The target was the regulatory protein Spx from Rhodobacterales, or possibly a single domain of it. Its binding site combined helical surface with adjoining loops, setting small threonine and alanine side chains among basic residues.

The target sequence was: MNHVYGIPNCTTVRKARKFMEAEGHEHAFTAFAKADDLPTLIRGWVERAGLETVLNARSATFQALDDVDKERAVADSAHAIALMSADPRLIKRPVLDTGAAVLTGFDEAAWRATL

The starting design was a 94-residue minibinder: SKEEKKFLKLKKKVLKQAKKIEKKSKKEIKKILKEVKKFLNLPIPKKEDPELQKDFLDVLNKILKEGASKSEIRNFLISFLDAMDSFFKVLRNQ

The two are predicted to dock like this:
Amino acid sequence: MNHVYGIPNCTTVRKARKFMEAEGHEHAFTAFAKADDLPTLIRGWVERAGLETVLNARSATFQALDDVDKERAVADSAHAIALMSADPRLIKRPVLDTGAAVLTGFDEAAWRATL
Amino acid sequence: SKEEKKFLKLKKKVLKQAKKIEKKSKKEIKKILKEVKKFLNLPIPKKEDPELQKDFLDVLNKILKEGASKSEIRNFLISFLDAMDSFFKVLRNQ
Repeated sequence: MNHVYGIPNCTTVRKARKFMEAEGHEHAFTAFAKADDLPTLIRGWVERAGLETVLNARSATFQALDDVDKERAVADSAHAIALMSADPRLIKRPVLDTGAAVLTGFDEAAWRATL
Repeated sequence: SKEEKKFLKLKKKVLKQAKKIEKKSKKEIKKILKEVKKFLNLPIPKKEDPELQKDFLDVLNKILKEGASKSEIRNFLISFLDAMDSFFKVLRNQ
């Protein structure tokens, strides 16, 4: 079962969901803010795909963090997971979880190759 | 693009002000909020993602009318920047 996570009113998330519908891929959608046990989800994505795939370190939200938090987030995945759990804007979006793979951000070619 | 170049200039200014929001006067804060409003009213955000544009304008107009804490305004400004980054990423890939 394909599962898409994100922020519902994000242009990229809406484009990804429309792509899946147009291509005939059924999916469930869960907003990060409404996920049951978001920290466990994030930890799983980091373990499967790596912190760099999950953490949105180029976002304005990340750039607005204190230097100490920025340094810790890239050096310590547990700290990064805590930050992302507290502020989902720090998670790259959308997250596509197919069961076999975890992709972040919408890239039409990458998603078509995986789905 | 011309619109993305305008956004990048605005982003630099907004991020700088948001990071130092506690040091900014009410007048300075209102000025940057009005600049964000002017940007949201450009044709491209309305045409290409009217739902995004409307949602941000609704929150912004509420802040301008009723006021908000500096923390709330900072969070609004950061959310605006993140949303526009995503918006222009989609536009570039079309």

Binder helix 5 supplied most of the initial interface, running from target Ala64, Arg89, Ala60 and Thr61 to target Thr11, Thr12 and Lys15. On either side, binder Asp49 and Glu51 paired with target Arg14, while binder Leu15 and Lys19 rested against target Gln63 and Ala64. Each variant was built on, and compared with, the best design so far, termed the incumbent. All structures and effects on binding were computed estimates, untested by experiment.

The helix 5 mutation p.Val90Gln rendered the binder less sticky toward the target in the model. Valine had nestled against target Thr11, Thr12 and Lys15, whereas glutamine made only a backbone hydrogen bond with Lys15, and the binder docked differently. A compact nonpolar side chain probably suited this patch better.

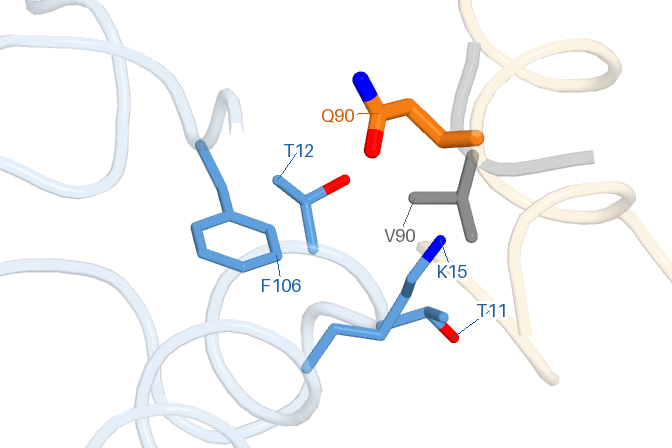
Binder p.Val90Gln, with the old side chain in gray, the new one in orange and target Thr11, Thr12, Lys15 and Phe106 in blue. Each close-up shows one of several predicted models, with close polar atoms joined by dashes; only those that persist from model to model count as bonds in the text.

Given p.Asp49Leu, p.Leu52Phe and p.Asp82Phe, predicted binding dropped sharply. Binder Asp49, in a loop, had bonded to target Thr11 and Arg14, and Asp82, in helix 5, had hydrogen-bonded to target Ala60 and Thr61. Hydrophobic side chains cannot make these bonds, which may explain why no reliable complex emerged, although the mutations were not separated.

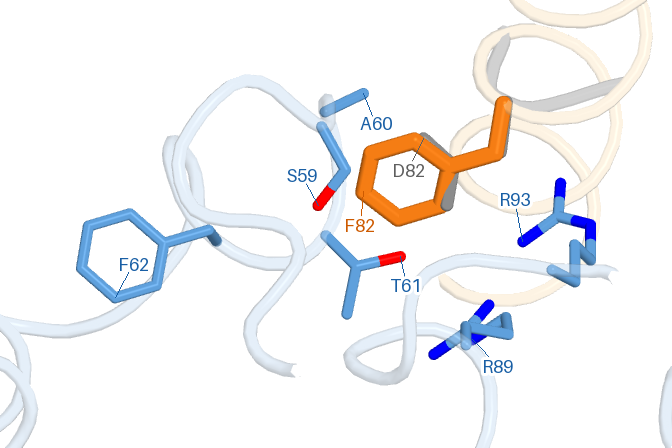
Binder p.Asp82Phe, overlaid on the earlier pose, near target Ser59, Ala60, Thr61 and Arg93.

The model indicated that p.Glu51Ile with p.Val90Glu weakened the interface. The former removed a salt bridge from binder helix 4 to target Arg14; the latter put a charge where valine had met target Thr11, Thr12 and Lys15. Either could have been responsible, and the variant's placement was uncertain.

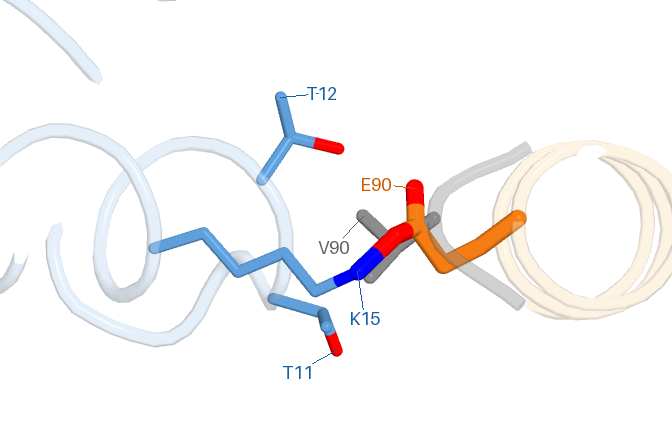
Binder p.Val90Glu beside target Thr11, Thr12 and Lys15.

Against the incumbent, the p.Leu52Phe variant was predicted to bind more weakly. This helix 4 leucine had grazed target Asn9, Thr11 and Arg14; phenylalanine instead brushed target Arg93. The binder shifted, perhaps to accommodate the ring, so that its Leu15 and Ile78 lost their packing against target Gln63 and Ala60, respectively.

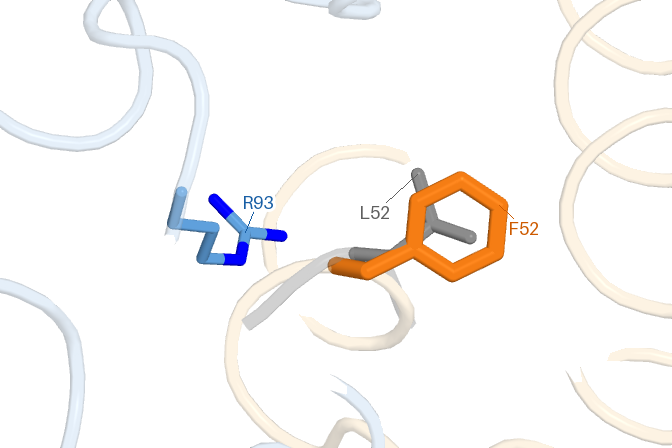
Binder p.Leu52Phe near target Arg93, with the old binder overlaid on the new pose.

Together, p.Leu52Gln and p.Lys89Glu made the modelled binder stickier, and this variant became the incumbent. Binder Gln52 hydrogen-bonded to target Thr11, although binder Ser86 lost its bonds to target Thr12. Position 89, in binder helix 5, made no stable contact before or after, but its charge reversal may have complemented the basic site. Neither mutation could be credited alone.

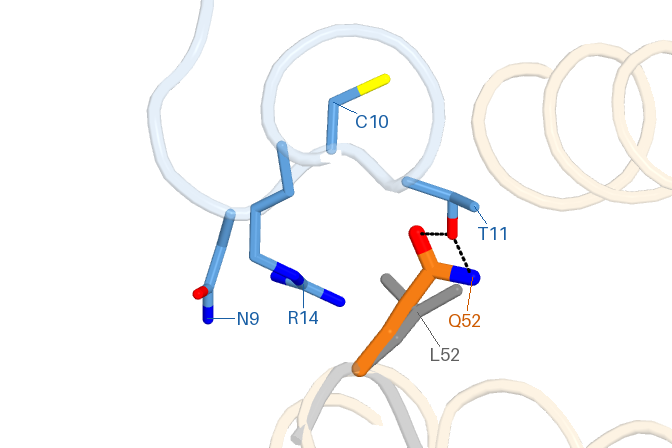
Binder p.Leu52Gln beside target Asn9, Cys10, Thr11 and Arg14.

Computed binding fell with p.Phe87Thr. The aromatic ring in helix 5 had lain against target Thr11, which the smaller threonine scarcely reached, and binder Val90 also lost its packing there. Binder Glu48 gained a salt bridge to target Lys15 and binder Asp49 settled against Thr11, but these apparently did not compensate.

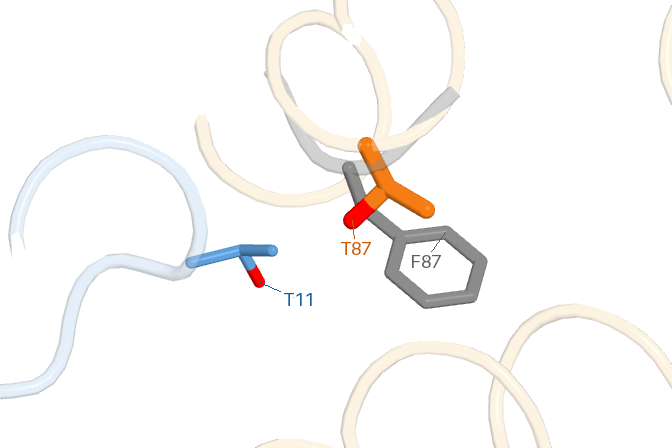
Binder p.Phe87Thr beside target Thr11.

According to the model, p.Lys11Thr, p.Asp49Glu and p.Asp82Gln greatly weakened the interface. Binder Lys11, in helix 1, had only skimmed target Arg58 and Gln63, whereas the aspartates had bonded to target Thr11, Arg14, Ala60 and Thr61. Their replacements stayed polar but were longer, and Gln82 lacked the charge. No dependable arrangement was found, hinting that polarity alone was insufficient.

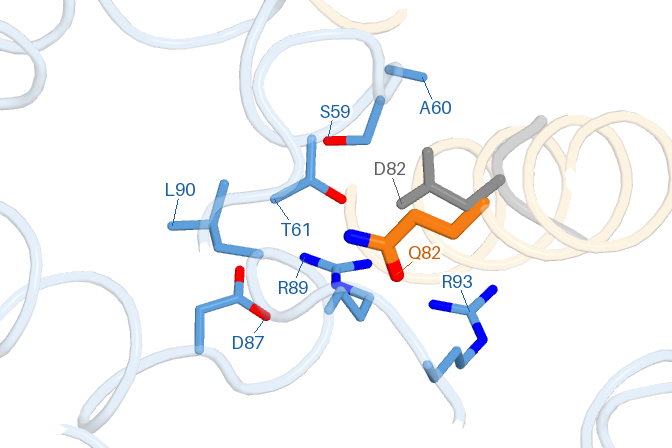
Binder p.Asp82Gln, overlaid on the earlier pose, near target Ser59, Ala60, Thr61 and Arg89.

The p.Ser86Asp variant was expected to bind more tightly than the incumbent, and replaced it. Serine, in helix 5, had by then made only glancing contact with target Cys10, Thr12 and Arg93. Aspartate fitted against the first two and formed a salt bridge with Arg93. The gain belonged to this mutation alone, and plausibly came from placing a short acidic side chain beside a positive charge.

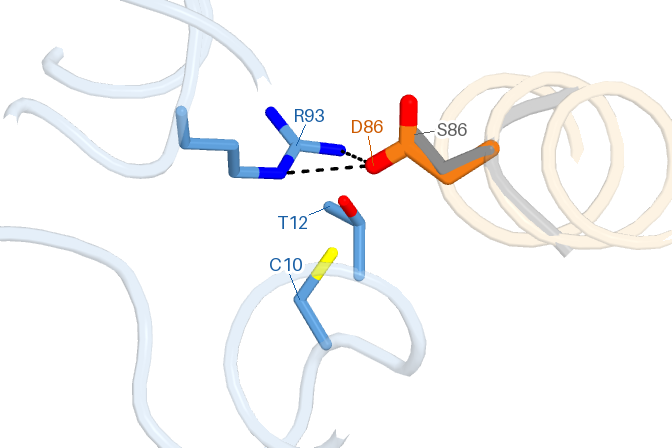
Binder p.Ser86Asp beside target Cys10, Thr12 and Arg93.

In the prediction, p.Leu81Glu left the binder far less sticky. Leucine in helix 5 had covered target Ala60, and with glutamate the binder could not be placed reliably. An alanine methyl group offers a carboxylate no partner, so burying the charge was probably costly.

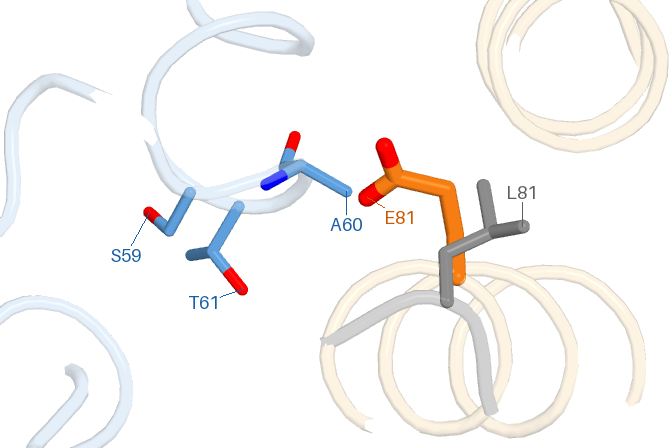
Binder p.Leu81Glu, overlaid on the earlier pose, near target Ser59, Ala60 and Thr61.

With p.Gln52His, p.Arg74Val and p.Ile78Glu, modelled binding declined steeply. Binder Gln52 had bonded to target Thr11; in helix 5, Arg74 had bonded to the backbone of target Ala64, and Ile78 had covered target Ala60 and Thr61. No convincing complex remained. Valine cannot donate arginine's hydrogen bond and glutamate is poorly suited to nonpolar packing, but the individual costs were unresolved.

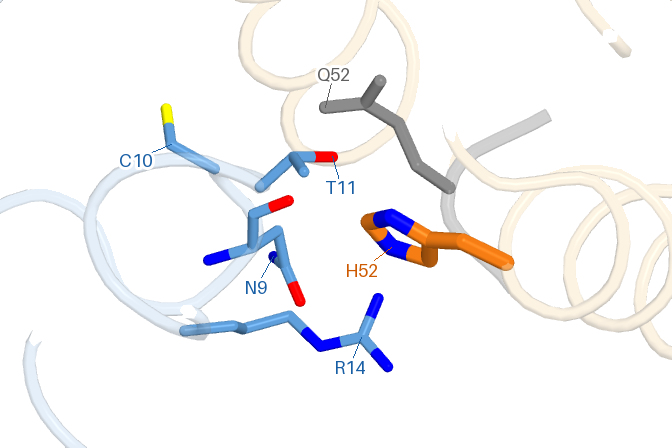
Binder p.Gln52His beside target Asn9, Cys10, Thr11 and Arg14.

The calculations suggested that p.Glu51Gln with p.Leu81Tyr severely weakened the interface. In the incumbent, Glu51 only grazed target Arg14, while Leu81 sat against target Ala60. Crowding by the larger tyrosine therefore seemed the likelier cause, though the paired change and uncertain docking left this open.

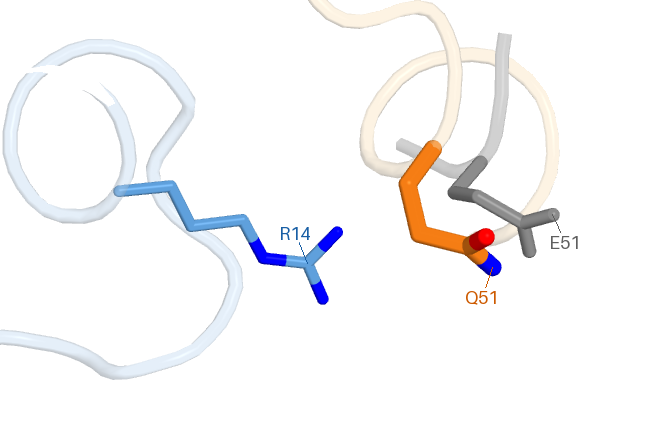
Binder p.Glu51Gln beside target Arg14.

Relative to the incumbent, p.Asn75Gln gave weaker predicted binding. Asparagine in helix 5 had engaged target Arg89 through both backbone and side-chain hydrogen bonds. The longer glutamine still bonded to Arg89, but the backbone interaction disappeared, a loss that seemingly outweighed new packing between binder Ile78 and target Ala64.

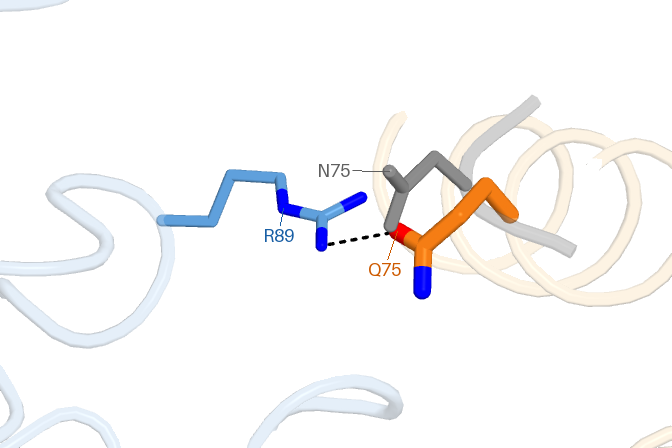
Binder p.Asn75Gln beside target Arg89.

Combining p.Ile78Ala and p.Ser79Asn made the binder much less sticky in the model. These helix 5 neighbours had, respectively, covered target Ala60 and Thr61 and hydrogen-bonded to target Arg89. Shrinking one and enlarging the other may have spoiled a close fit, but no trustworthy structure was available to show it.

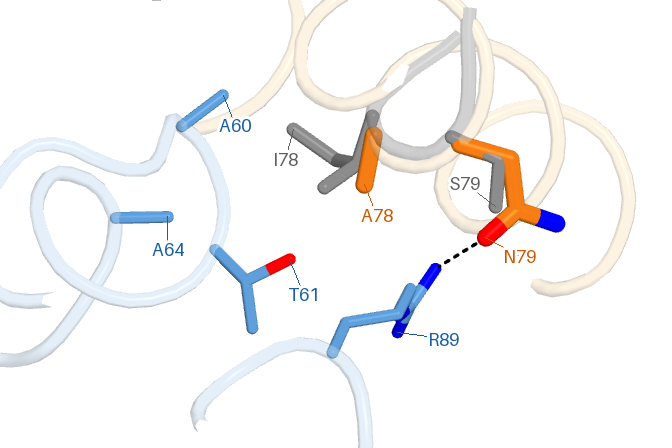
Binder p.Ile78Ala and p.Ser79Asn beside target Ala60, Thr61, Ala64 and Arg89.

Given p.Asp49Trp, p.Asp82Gln and p.Asp86Leu, expected binding plunged. The mutations removed the carboxylates that had paired with target Arg14, the Ala60–Thr61 backbone and Arg93, and the binder found no well-defined position. Losing so much negative charge opposite a basic site was a plausible explanation, as was the added bulk.

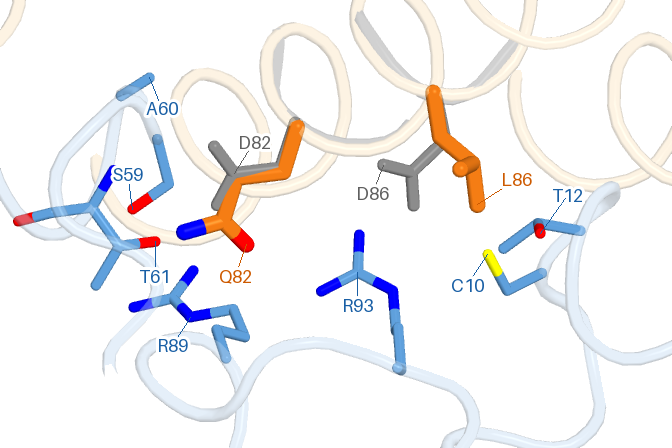
Binder p.Asp82Gln and p.Asp86Leu, overlaid on the earlier pose, near target Thr12, Ala60, Thr61 and Arg93.

The model reported that p.Asp82Glu weakened the interface. Glutamate retained the hydrogen bonds to target Ala60 and Thr61 and also reached target Ser59 and Arg93. However, binder Asp86 lost its own bridge to Arg93, bonding instead to the backbone of target Thr11 and Thr12. Binder Gln52 lost its bond to Thr11, and binder residues 78 and 82 no longer packed against Ala60. The extra methylene apparently bought contacts at its neighbours' expense.

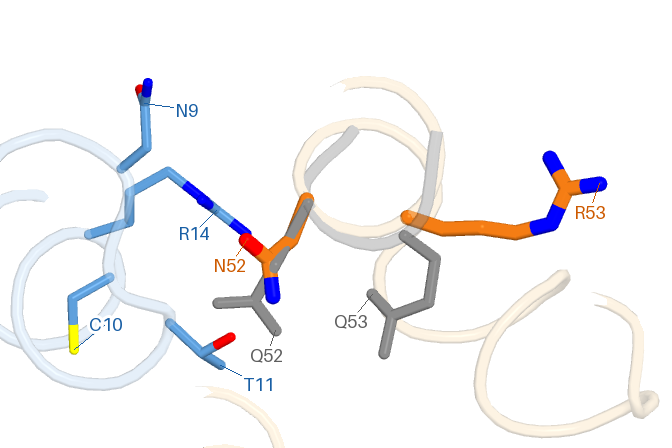
Binder p.Gln52Asn and p.Gln53Arg beside target Asn9, Cys10, Thr11 and Arg14.

Immediately before that variant, and from the same incumbent, p.Gln52Asn with p.Gln53Arg had been predicted to bind about as well as the incumbent, which was retained. The shorter Asn52 lost the hydrogen bond to target Thr11, while binder Asp55 gained one to target Asn9, possibly an even exchange. Position 53, also in helix 4, had no persistent contact with either side chain.

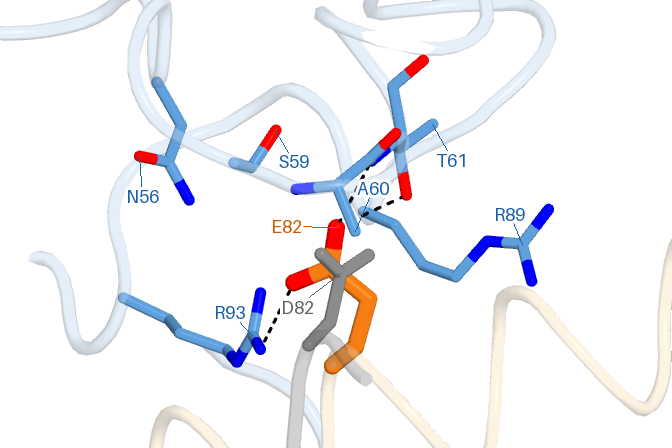
Binder p.Asp82Glu beside target Ser59, Ala60, Thr61 and Arg93.

The pair p.Asp49Leu and p.Leu81Phe rendered the modelled binder far less sticky. Leu49 kept none of aspartate's contacts with target Thr11 and Arg14, and Phe81 only brushed target Ala60, where leucine had fitted closely. Binder Ile78 gained packing against target Ala64, seemingly too little to offset losses in both regions.

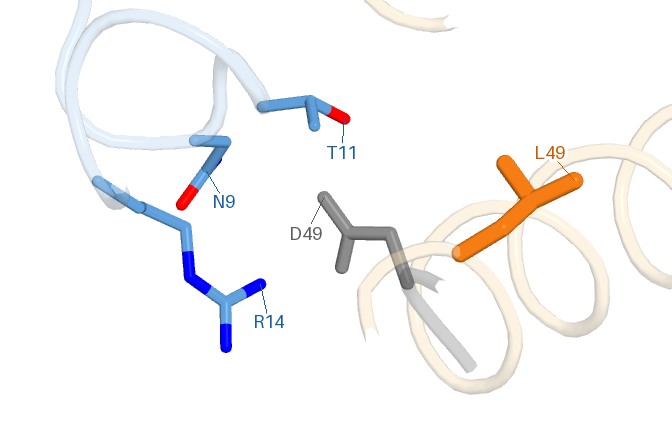
Binder p.Asp49Leu beside target Asn9, Thr11 and Arg14.

With p.Gln52Leu, p.Phe56Gln and p.Ser71Ala, predicted binding rose, and all three were carried forward. The restored Leu52 gave up the hydrogen bond to target Thr11, and binder positions 56 (helix 4) and 71 (helix 5) had no lasting target contact before or after. Binder Ile78 gained packing against target Ala64, while binder Asp86 lost it against target Cys10. These contacts did not clearly explain the improvement.

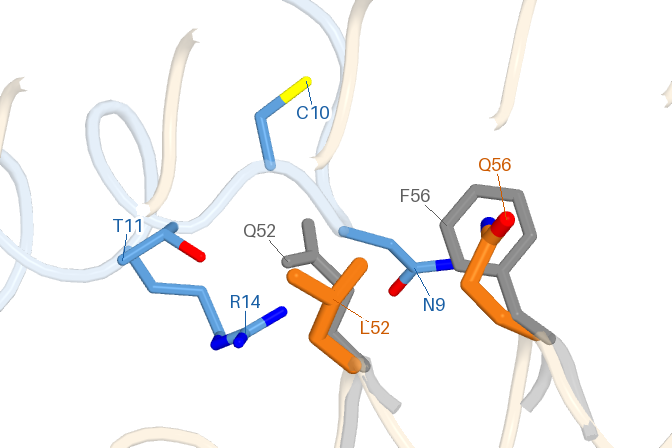
Binder p.Gln52Leu and p.Phe56Gln with target Asn9, Cys10, Thr11 and Arg14.

Modelling indicated that p.Phe87Leu weakened the interface. Both the incumbent's phenylalanine and the leucine made only marginal contact with target Thr11, so the contacts offered no explanation. As with threonine at this position, the lost ring may have helped to support the surrounding structure.

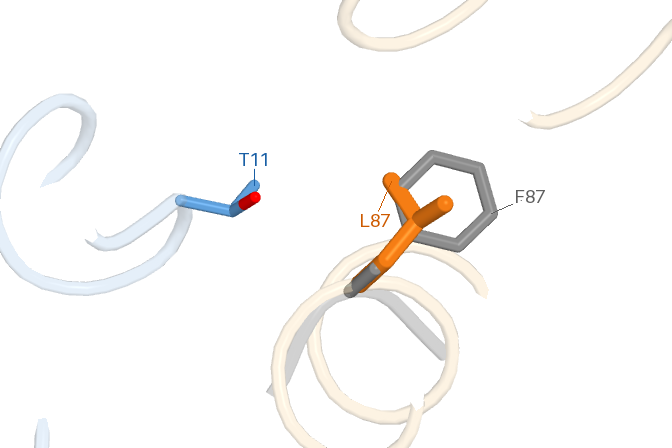
Binder p.Phe87Leu beside target Thr11.

The best design overall carried p.Phe56Gln, p.Ser71Ala, p.Ser86Asp and p.Lys89Glu, with position 52 returned to leucine. It was predicted to bind far better than the starting design, and its interface was modelled with confidence.

Its sequence was: SKEEKKFLKLKKKVLKQAKKIEKKSKKEIKKILKEVKKFLNLPIPKKEDPELQKDQLDVLNKILKEGASKAEIRNFLISFLDAMDDFFEVLRNQ

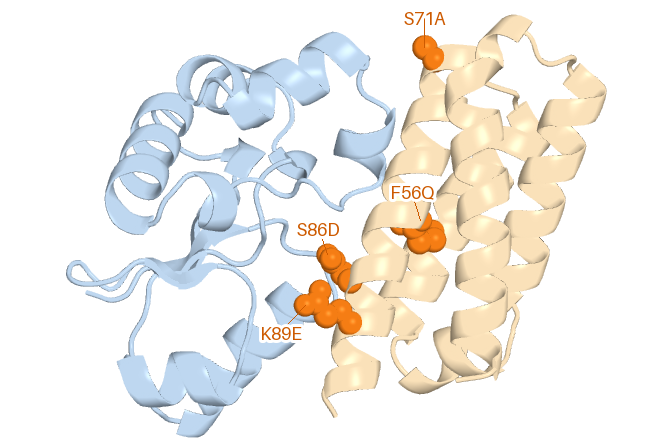
The final complex, with the target in pale blue, the binder in pale orange and side chains that differ from the start as orange spheres.

Taken together, the predictions favored short acidic side chains around a closely fitted nonpolar patch. Binder Asp49 engaged target Thr11 and Arg14, binder Asp82 held the backbone of target Ala60 and Thr61, and binder Asp86 paired with target Arg93, the only gain traced to a single mutation. Aliphatic residues supplied the packing: binder Ile78 and Leu81 around target Ala60, and binder Val90 against target Thr11, Thr12 and Lys15. The small polar Asn75 and Ser79 of the binder bonded to target Arg89, its Arg74 reached the backbone of target Ala64, and phenylalanine was preferred at its position 87. Evidence for binder positions 49, 74, 78 and 79 came only from combined mutations.

The models disfavored stripping away the binder's aspartates, introducing charge or aromatic bulk at position 81, placing long polar residues at position 90, and even conservative lengthening at positions 75 and 82. Position 52 accommodated leucine, glutamine or asparagine, but fared worse with phenylalanine. An added hydrogen bond or salt bridge did not guarantee tighter predicted binding when it came at the cost of existing contacts.